Fitting an antibody to a DUF2492 family protein

How can one binder satisfy a surface that mixes greasy helical side chains, a strand with backbone groups to pair, polar loops and charges of both signs? That is the problem posed by this site on a DUF2492 family protein from Vibrionaceae. Our binder is an antibody Fv. All structures and binding outcomes here are computed predictions, and none is measured.

Target sequence: MKQDIHGHVVLNILIDSKEPLPRAQLEEKIESEFGSEVCFHTCSQQDLTLAELLDFLLSKKKIVATEEGLTANPERMCHH

Starting binder: VH: EVQLVQSGAEVKKPGSSVKVSCKASGGSIRKSGISWVRQAPGQGLEWMGGIIVILGRINYAQKFQGRVTITADESTSTAYMELSSLRSEDTAVYYCARRNFASRDDYYSWGQGTLVTVSS VL: NFMLTQPHSVSESPGKTVTISCTRSSGLDDDDELYWYQQRPGSAPTTVIYRYNKRPSGVPDRFSGSIDSSSNSASLTISGLKTEDEADYYCQSEDDYGLYAVFGGGTKLTVL

Binder residues always carry HC (heavy chain) or LC (light chain), so residues without a prefix belong to the target. Numbering is sequential along each chain. Each candidate is built on the best design so far, the current lead, and compared with it.

Problem: Would you expect LC p.Glu33Asp together with LC p.Tyr97Phe to loosen the starting binder's hold on the target?

Solution: No, the predicted hold is about the same, and neither swap is kept. The shorter LC Asp33 still hydrogen-bonds to His6 and adds a bond to His8, but leaves Cys43. LC Phe97 stays among Leu11, Ile15, Ala72, Arg76 and Met77, without tyrosine's bonds to the Lys62 and Asn73 backbones. Both swaps could be neutral, or their effects could cancel.

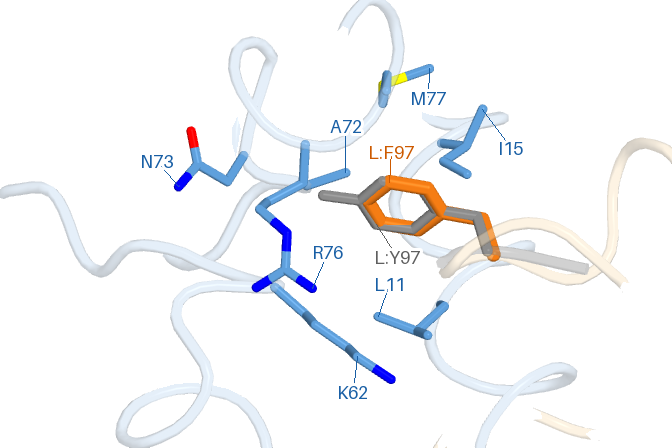
LC p.Tyr97Phe, with the old side chain gray, the new one orange, and target residues including Leu11, Ile15 and Met77 blue. Throughout, dashed lines are the polar contacts of just the one model drawn; only those that persist from model to model count as bonds in the text.

Problem: Does the LC p.Asp31Tyr variant lose affinity for the target?

Solution: Yes, predicted affinity is lost, so the current lead stays. In CDR-L1, LC Asp31 hydrogen-bonds to Thr42 and Ser44 and forms a salt bridge with Lys62. The tyrosine variant cannot be placed reliably, but a bulky, neutral ring presumably makes a poor substitute for a compact carboxylate.

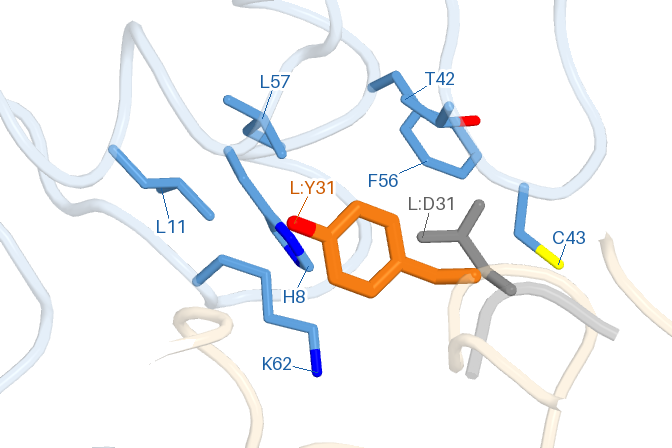
LC p.Asp31Tyr near target Thr42, Cys43, Phe56 and Lys62.

Problem: Does LC p.Tyr97Phe alone reduce the binder's affinity?

Solution: No, computed affinity seems to increase, and this candidate becomes the current lead. The CDR-L3 ring keeps its neighbors, including Leu11, Ile15 and Met77, and gives up the bonds to the Lys62 and Asn73 backbones. Burying a hydroxyl in this largely nonpolar pocket may cost more than those bonds repay. In hindsight, LC p.Glu33Asp probably masked the gain.

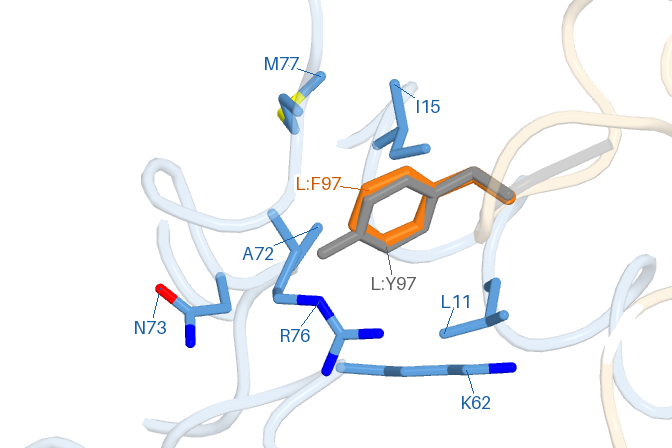
LC p.Tyr97Phe among target Leu11, Ile15, Lys62, Asn73 and Met77.

Problem: Would trading the current lead for the HC p.Arg104Pro variant improve our hit?

Solution: No, it is a predicted setback and is set aside. In CDR-H3, HC Arg104 forms salt bridges with Asp4 and Asp47 and a hydrogen bond with Gln46, whereas proline only grazes Asp4. LC Arg51 and LC Tyr52 also lose contacts with Cys43. In this setting, proline seems to offer little in return for what it removes.

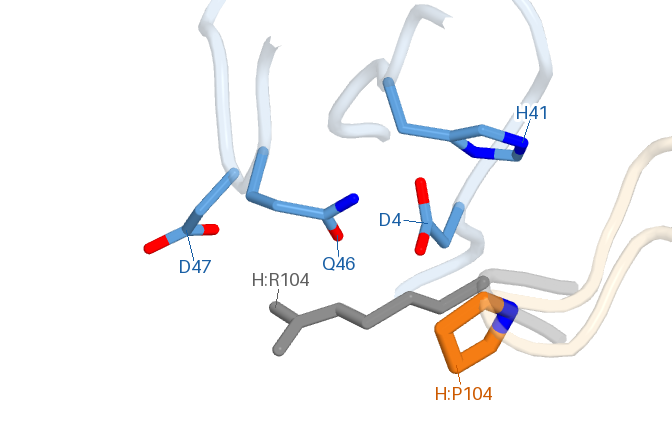
HC p.Arg104Pro beside target Asp4, His41, Gln46 and Asp47.

Problem: Would LC p.Phe97Leu make the binder better?

Solution: Probably not; it looks worse in the model, and phenylalanine stays. Leucine reaches Leu11, Ile15 and Met77 but misses Lys62, Ala72 and Arg76, while neighboring LC Asp96 loses contacts with His8 and Lys62. A greasy side chain is apparently not enough without the breadth of a ring.

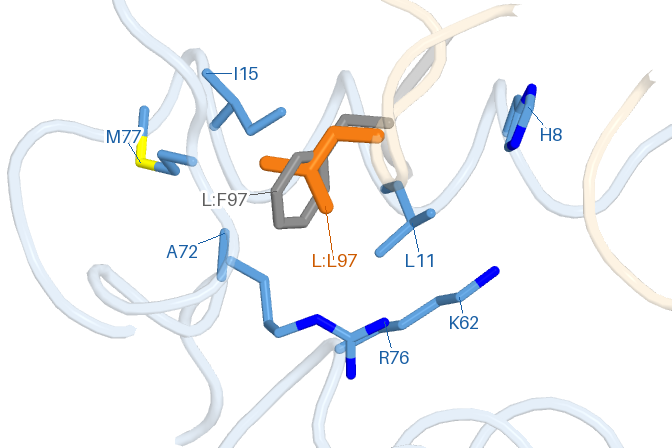
LC p.Phe97Leu among target Leu11, Ile15, Ala72, Arg76 and Met77.

Problem: Would you expect LC p.Phe97Asn to loosen the binder's hold?

Solution: Yes, the modelled hold loosens, and the swap is dropped. Asparagine keeps the backbone bond to Asn12 but rests against only Leu11 and Ile15, and LC Asp96 loses the same contacts as before. A small polar amide probably leaves this pocket underfilled.

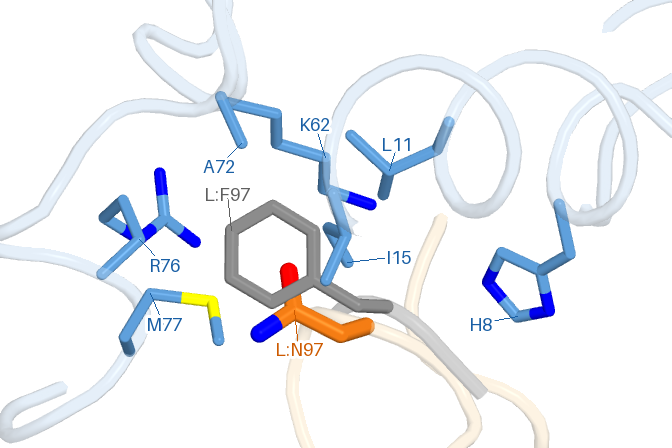
LC p.Phe97Asn with target His8, Leu11, Ile15 and Lys62.

Problem: Does the LC p.Glu33Thr variant lose affinity?

Solution: No, predicted affinity is preserved, though the swap is not adopted. Threonine keeps this CDR-L1 position against Cys43 but lacks the hydrogen bond to His6. Elsewhere, LC Tyr52 leaves Cys43, while HC Arg57, HC Arg99 and HC Arg104 gain contacts with Ile15, His8 and His41, respectively. The His6 bond appears either dispensable or replaceable.

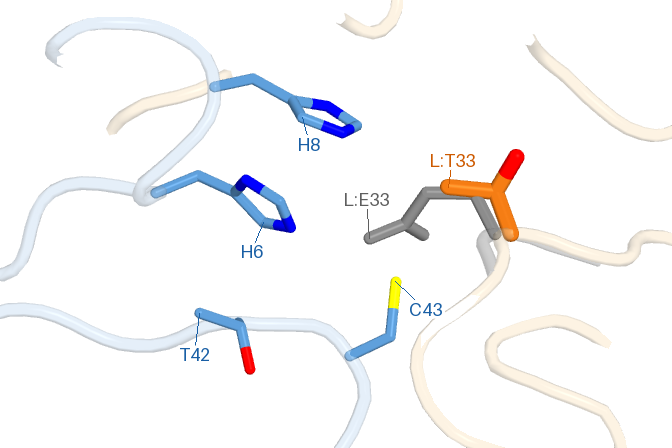
LC p.Glu33Thr near target His6, His8, Thr42 and Cys43.

Problem: Does HC p.Ser103Thr reduce the binder's affinity?

Solution: No, affinity seems to increase in the prediction, and threonine is carried forward. This CDR-H3 position keeps its backbone pairing with Asp4 and loses a backbone bond to His41, while HC Ala102 begins pairing with Asp4 too. Branched threonine favors extended backbones and may help align the loop with the target's strand, although its side chain makes no new contact.

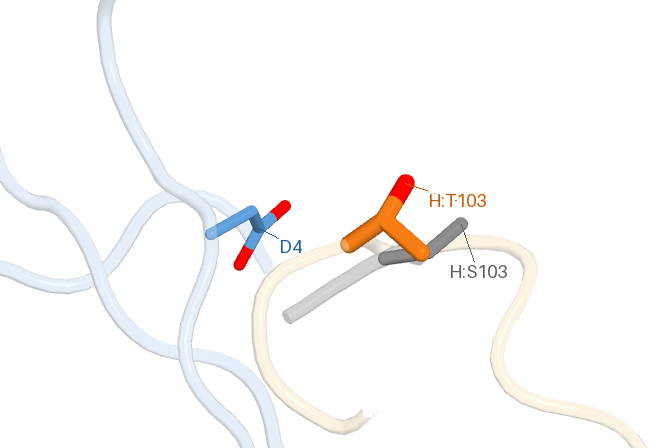
HC p.Ser103Thr beside target Asp4.

Problem: Would replacing the current lead with a candidate bearing HC p.Arg57Thr and LC p.Asn53Asp improve our hit?

Solution: No, it is computed to be a lateral change, so the current lead stands. In CDR-H2, HC Arg57 engages Asn12 and forms a salt bridge with Asp16, whereas threonine offers just a hydrogen bond to Asp16. LC position 53 has no lasting target contact in either form, and LC Asn1 gains a bond to the His79 backbone. Losing the salt bridge appears tolerable in this combination.

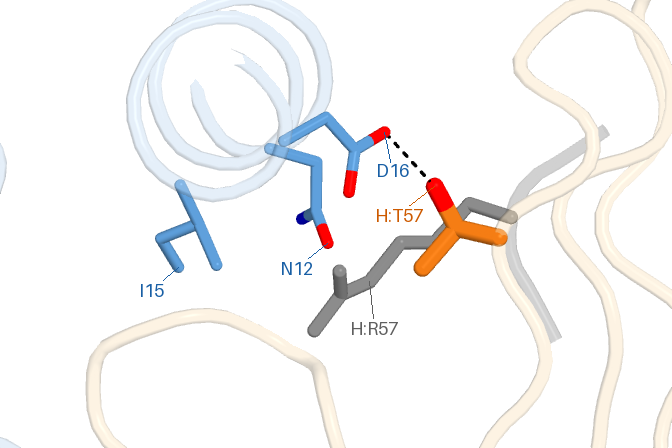
HC p.Arg57Thr near target Asn12, Ile15 and Asp16.

Problem: Would LC p.Asp32Glu make the binder better?

Solution: Probably not; predicted binding looks unchanged, and aspartate stays. LC Asp32 only brushes Cys43, while the longer glutamate reaches Lys62 for a salt bridge. Meanwhile, HC Lys31 loses its packing against Gln3, and HC Phe101 parts from Phe34. These losses may offset the bridge, or another acid near Lys62 may simply add little.

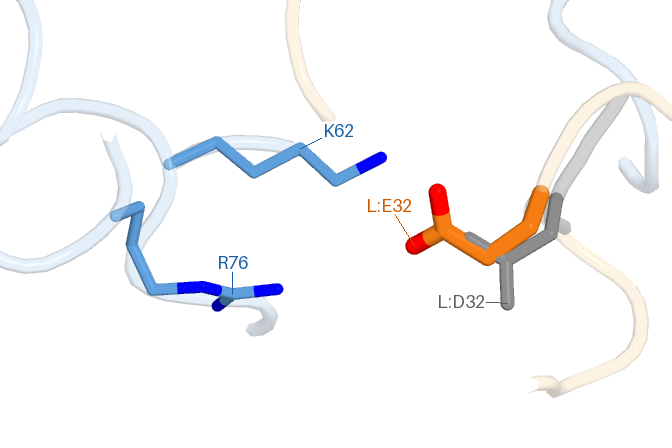
LC p.Asp32Glu with target Lys62 and Arg76.

Problem: Would you expect LC p.Asp30Leu with LC p.Arg51Leu to loosen the hold?

Solution: Yes, the predicted hold loosens greatly, and both swaps are discarded. In the current lead, LC Asp30 lightly meets Cys43 and Ser44, and LC Arg51 of CDR-L2 leans on Cys43. No dependable arrangement emerges for the variant. Leucines may suit this polar loop poorly, but neither swap can be blamed individually.

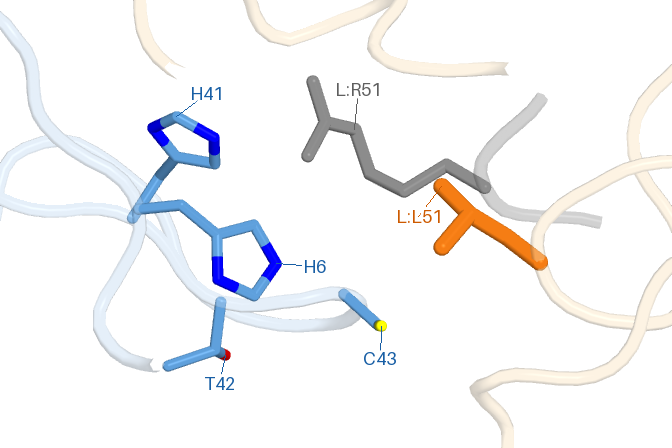
LC p.Arg51Leu near target His6, His41, Thr42 and Cys43.

Problem: Does the LC p.Asp31Gln variant lose affinity?

Solution: Yes, the computed loss is large, so aspartate remains. Glutamine bonds to Ser44 and touches Phe56 and Lys60, but forfeits the Lys62 salt bridge and the bonds to Thr42 and the Cys43 and Ser44 backbones. The bridge from LC Asp29 to Lys60 also goes, as do CDR-H3 contacts with Phe34 and Asp4. Taken with the tyrosine result, this suggests that the site needs a short, negatively charged side chain.

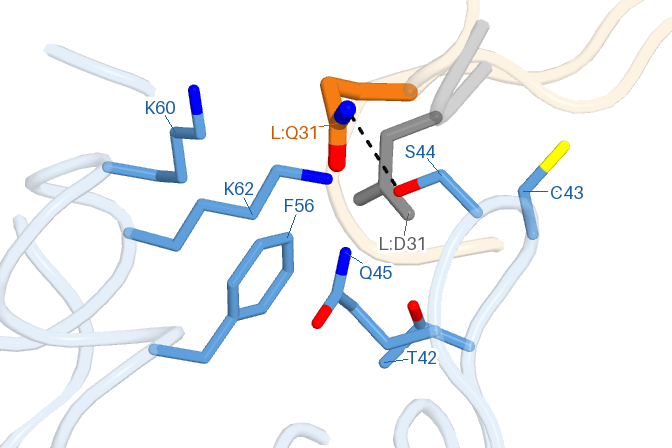
LC p.Asp31Gln among target Thr42, Ser44, Phe56, Lys60 and Lys62.

Problem: Does HC p.Phe101Leu reduce the binder's affinity?

Solution: No, modelled affinity seems to increase, and leucine joins the current lead. This CDR-H3 residue retains its backbone pairing with His6 and its contact with Val9, and now nestles against His6 instead of Phe34. A smaller side chain may sit more comfortably beside the strand, but the contacts alone do not explain the gain.

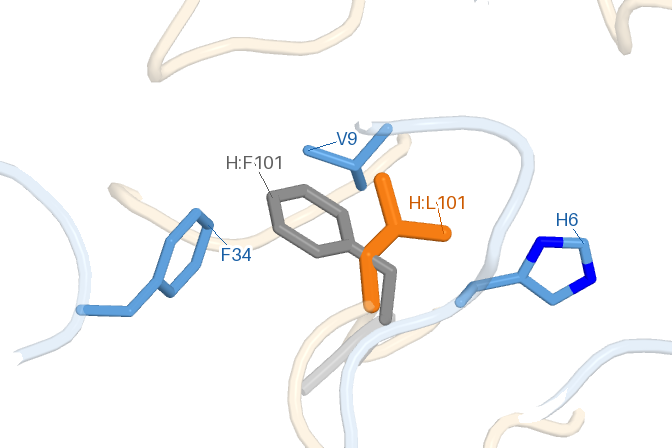
HC p.Phe101Leu beside target His6, Val9 and Phe34.

Problem: Would moving to the candidate with HC p.Arg57Thr and LC p.Leu99Arg improve our hit?

Solution: Yes, it is a predicted improvement, and both swaps are kept. LC Leu99 touches only Ile15, while arginine keeps that contact, hydrogen-bonds to Asn12 and forms a salt bridge with Asp16. It thus takes over the partners of HC Arg57, and HC Thr57 adds its own bond to Asp16. This helix may be better served by an arginine from CDR-L3, but the credit belongs to the pair.

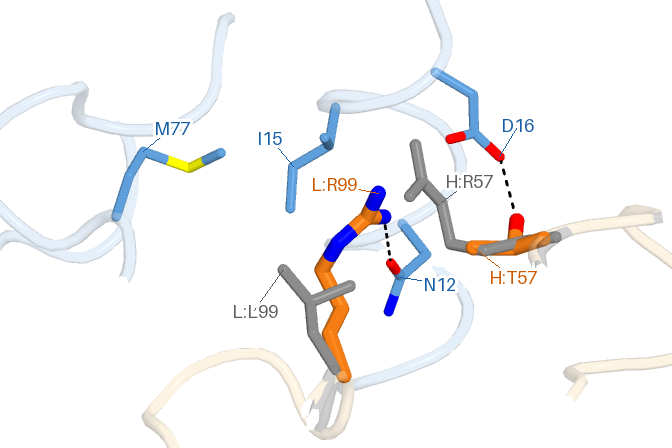
LC p.Leu99Arg and HC p.Arg57Thr with target Asn12, Ile15, Asp16 and Met77.

Problem: Would LC p.Asp32Thr make the binder better?

Solution: Probably not; it looks unchanged in the model and is not retained. Both side chains merely skim Cys43, and LC Asp30 slips away from Ser44. As with glutamate, the choice at this position seems to matter little.

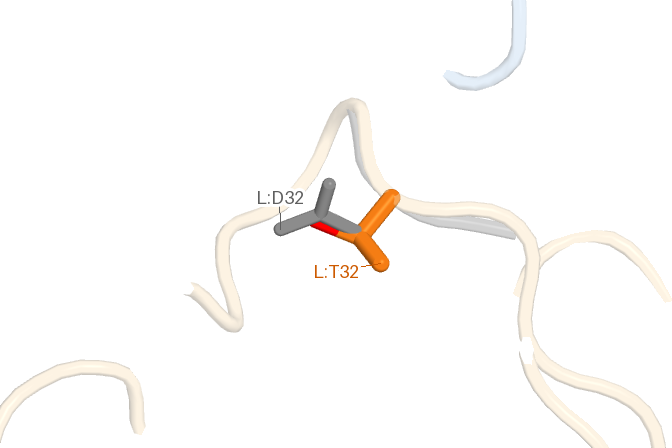
LC p.Asp32Thr, with no target residue close enough to be drawn.

Problem: Would you expect HC p.Arg104Pro, applied to the current lead, to loosen its hold?

Solution: No, the predicted hold is about the same this time, and arginine stays. The salt bridges to Asp4 and Asp47 vanish again, but proline now lies against Asp4, His41 and Gln46. HC Ala102 and HC Thr103 lose their pairing with Asp4, while HC Thr103 gains a bond to His41 and LC Arg51 one to the Cys43 backbone. Such compensation may explain why the same swap fares differently in a different background.

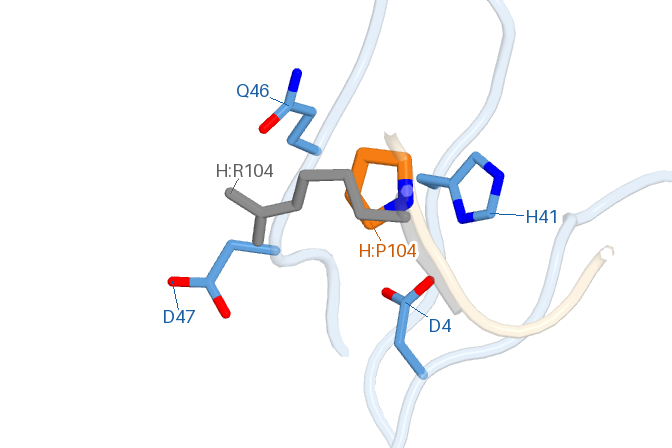
HC p.Arg104Pro with target Asp4, His41, Gln46 and Asp47.

Problem: Does the HC p.Thr103Lys variant lose affinity?

Solution: No, computed affinity is preserved, and the current lead is unchanged. Both residues meet Asp4 through the backbone, which may be why such different side chains are tolerated. Since unbranched lysine does about as well, branching alone is unlikely to explain threonine's advantage over serine.

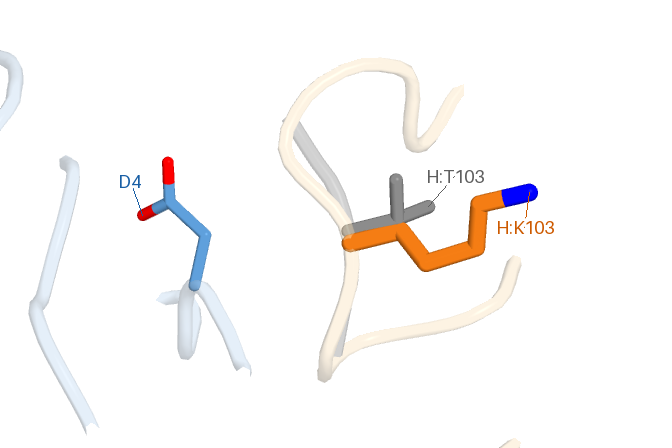
HC p.Thr103Lys beside target Asp4.

Problem: Does HC p.Leu55Phe combined with LC p.Arg99Leu reduce the binder's affinity?

Solution: Yes, predicted affinity seems to decrease, and neither swap is kept. In CDR-H2, HC Phe55 adds Val9 and Lys29 to leucine's contacts with Asn12 and Ile13. LC Leu99, however, scarcely reaches Asn12 and Ile15 and lacks arginine's hydrogen bond and Asp16 salt bridge. That loss is a plausible cause, though the larger ring could also contribute.

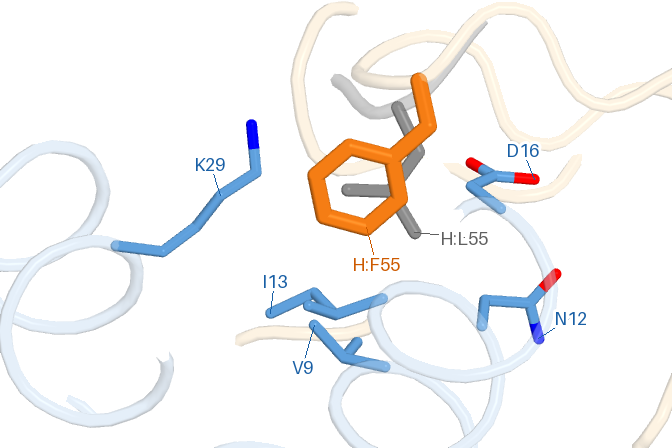
HC p.Leu55Phe near target Val9, Asn12, Ile13 and Lys29.

The best design overall carries HC p.Arg57Thr, HC p.Phe101Leu, HC p.Ser103Thr, LC p.Tyr97Phe and LC p.Leu99Arg. It is predicted to bind far better than the start, and its interface is modelled with confidence.

Final binder: VH: EVQLVQSGAEVKKPGSSVKVSCKASGGSIRKSGISWVRQAPGQGLEWMGGIIVILGTINYAQKFQGRVTITADESTSTAYMELSSLRSEDTAVYYCARRNLATRDDYYSWGQGTLVTVSS VL: NFMLTQPHSVSESPGKTVTISCTRSSGLDDDDELYWYQQRPGSAPTTVIYRYNKRPSGVPDRFSGSIDSSSNSASLTISGLKTEDEADYYCQSEDDFGRYAVFGGGTKLTVL

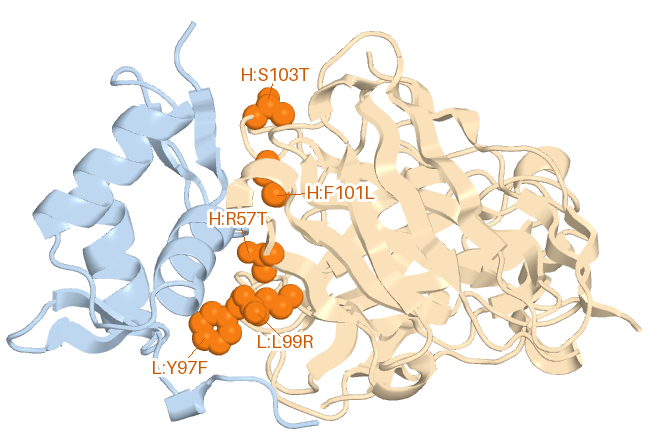
The whole final complex, with the target pale blue, the binder pale orange, and side chains that differ from the start as orange spheres.

What does this target want from a binder? The predictions favor two light-chain anchors. LC Asp31 supplies a short acid for Lys62 and the loop from Thr42 to Ser44, and LC Phe97 supplies a ring without a hydroxyl for the pocket around Leu11, Ile15 and Met77. At Asn12 and Asp16, they favor LC Arg99 paired with HC Thr57. Along the strand at Asp4 and His6, they favor backbone pairing with CDR-H3, with leucine at HC position 101 and threonine or lysine at HC position 103.

The predictions argue against larger neutral residues at LC position 31, smaller residues at LC position 97, and leucines at LC positions 30 and 51 together. HC Arg104 is a safer choice than proline, whose cost depends on its surroundings. LC positions 32 and 33 look more forgiving, though no swap tried there shows a predicted gain.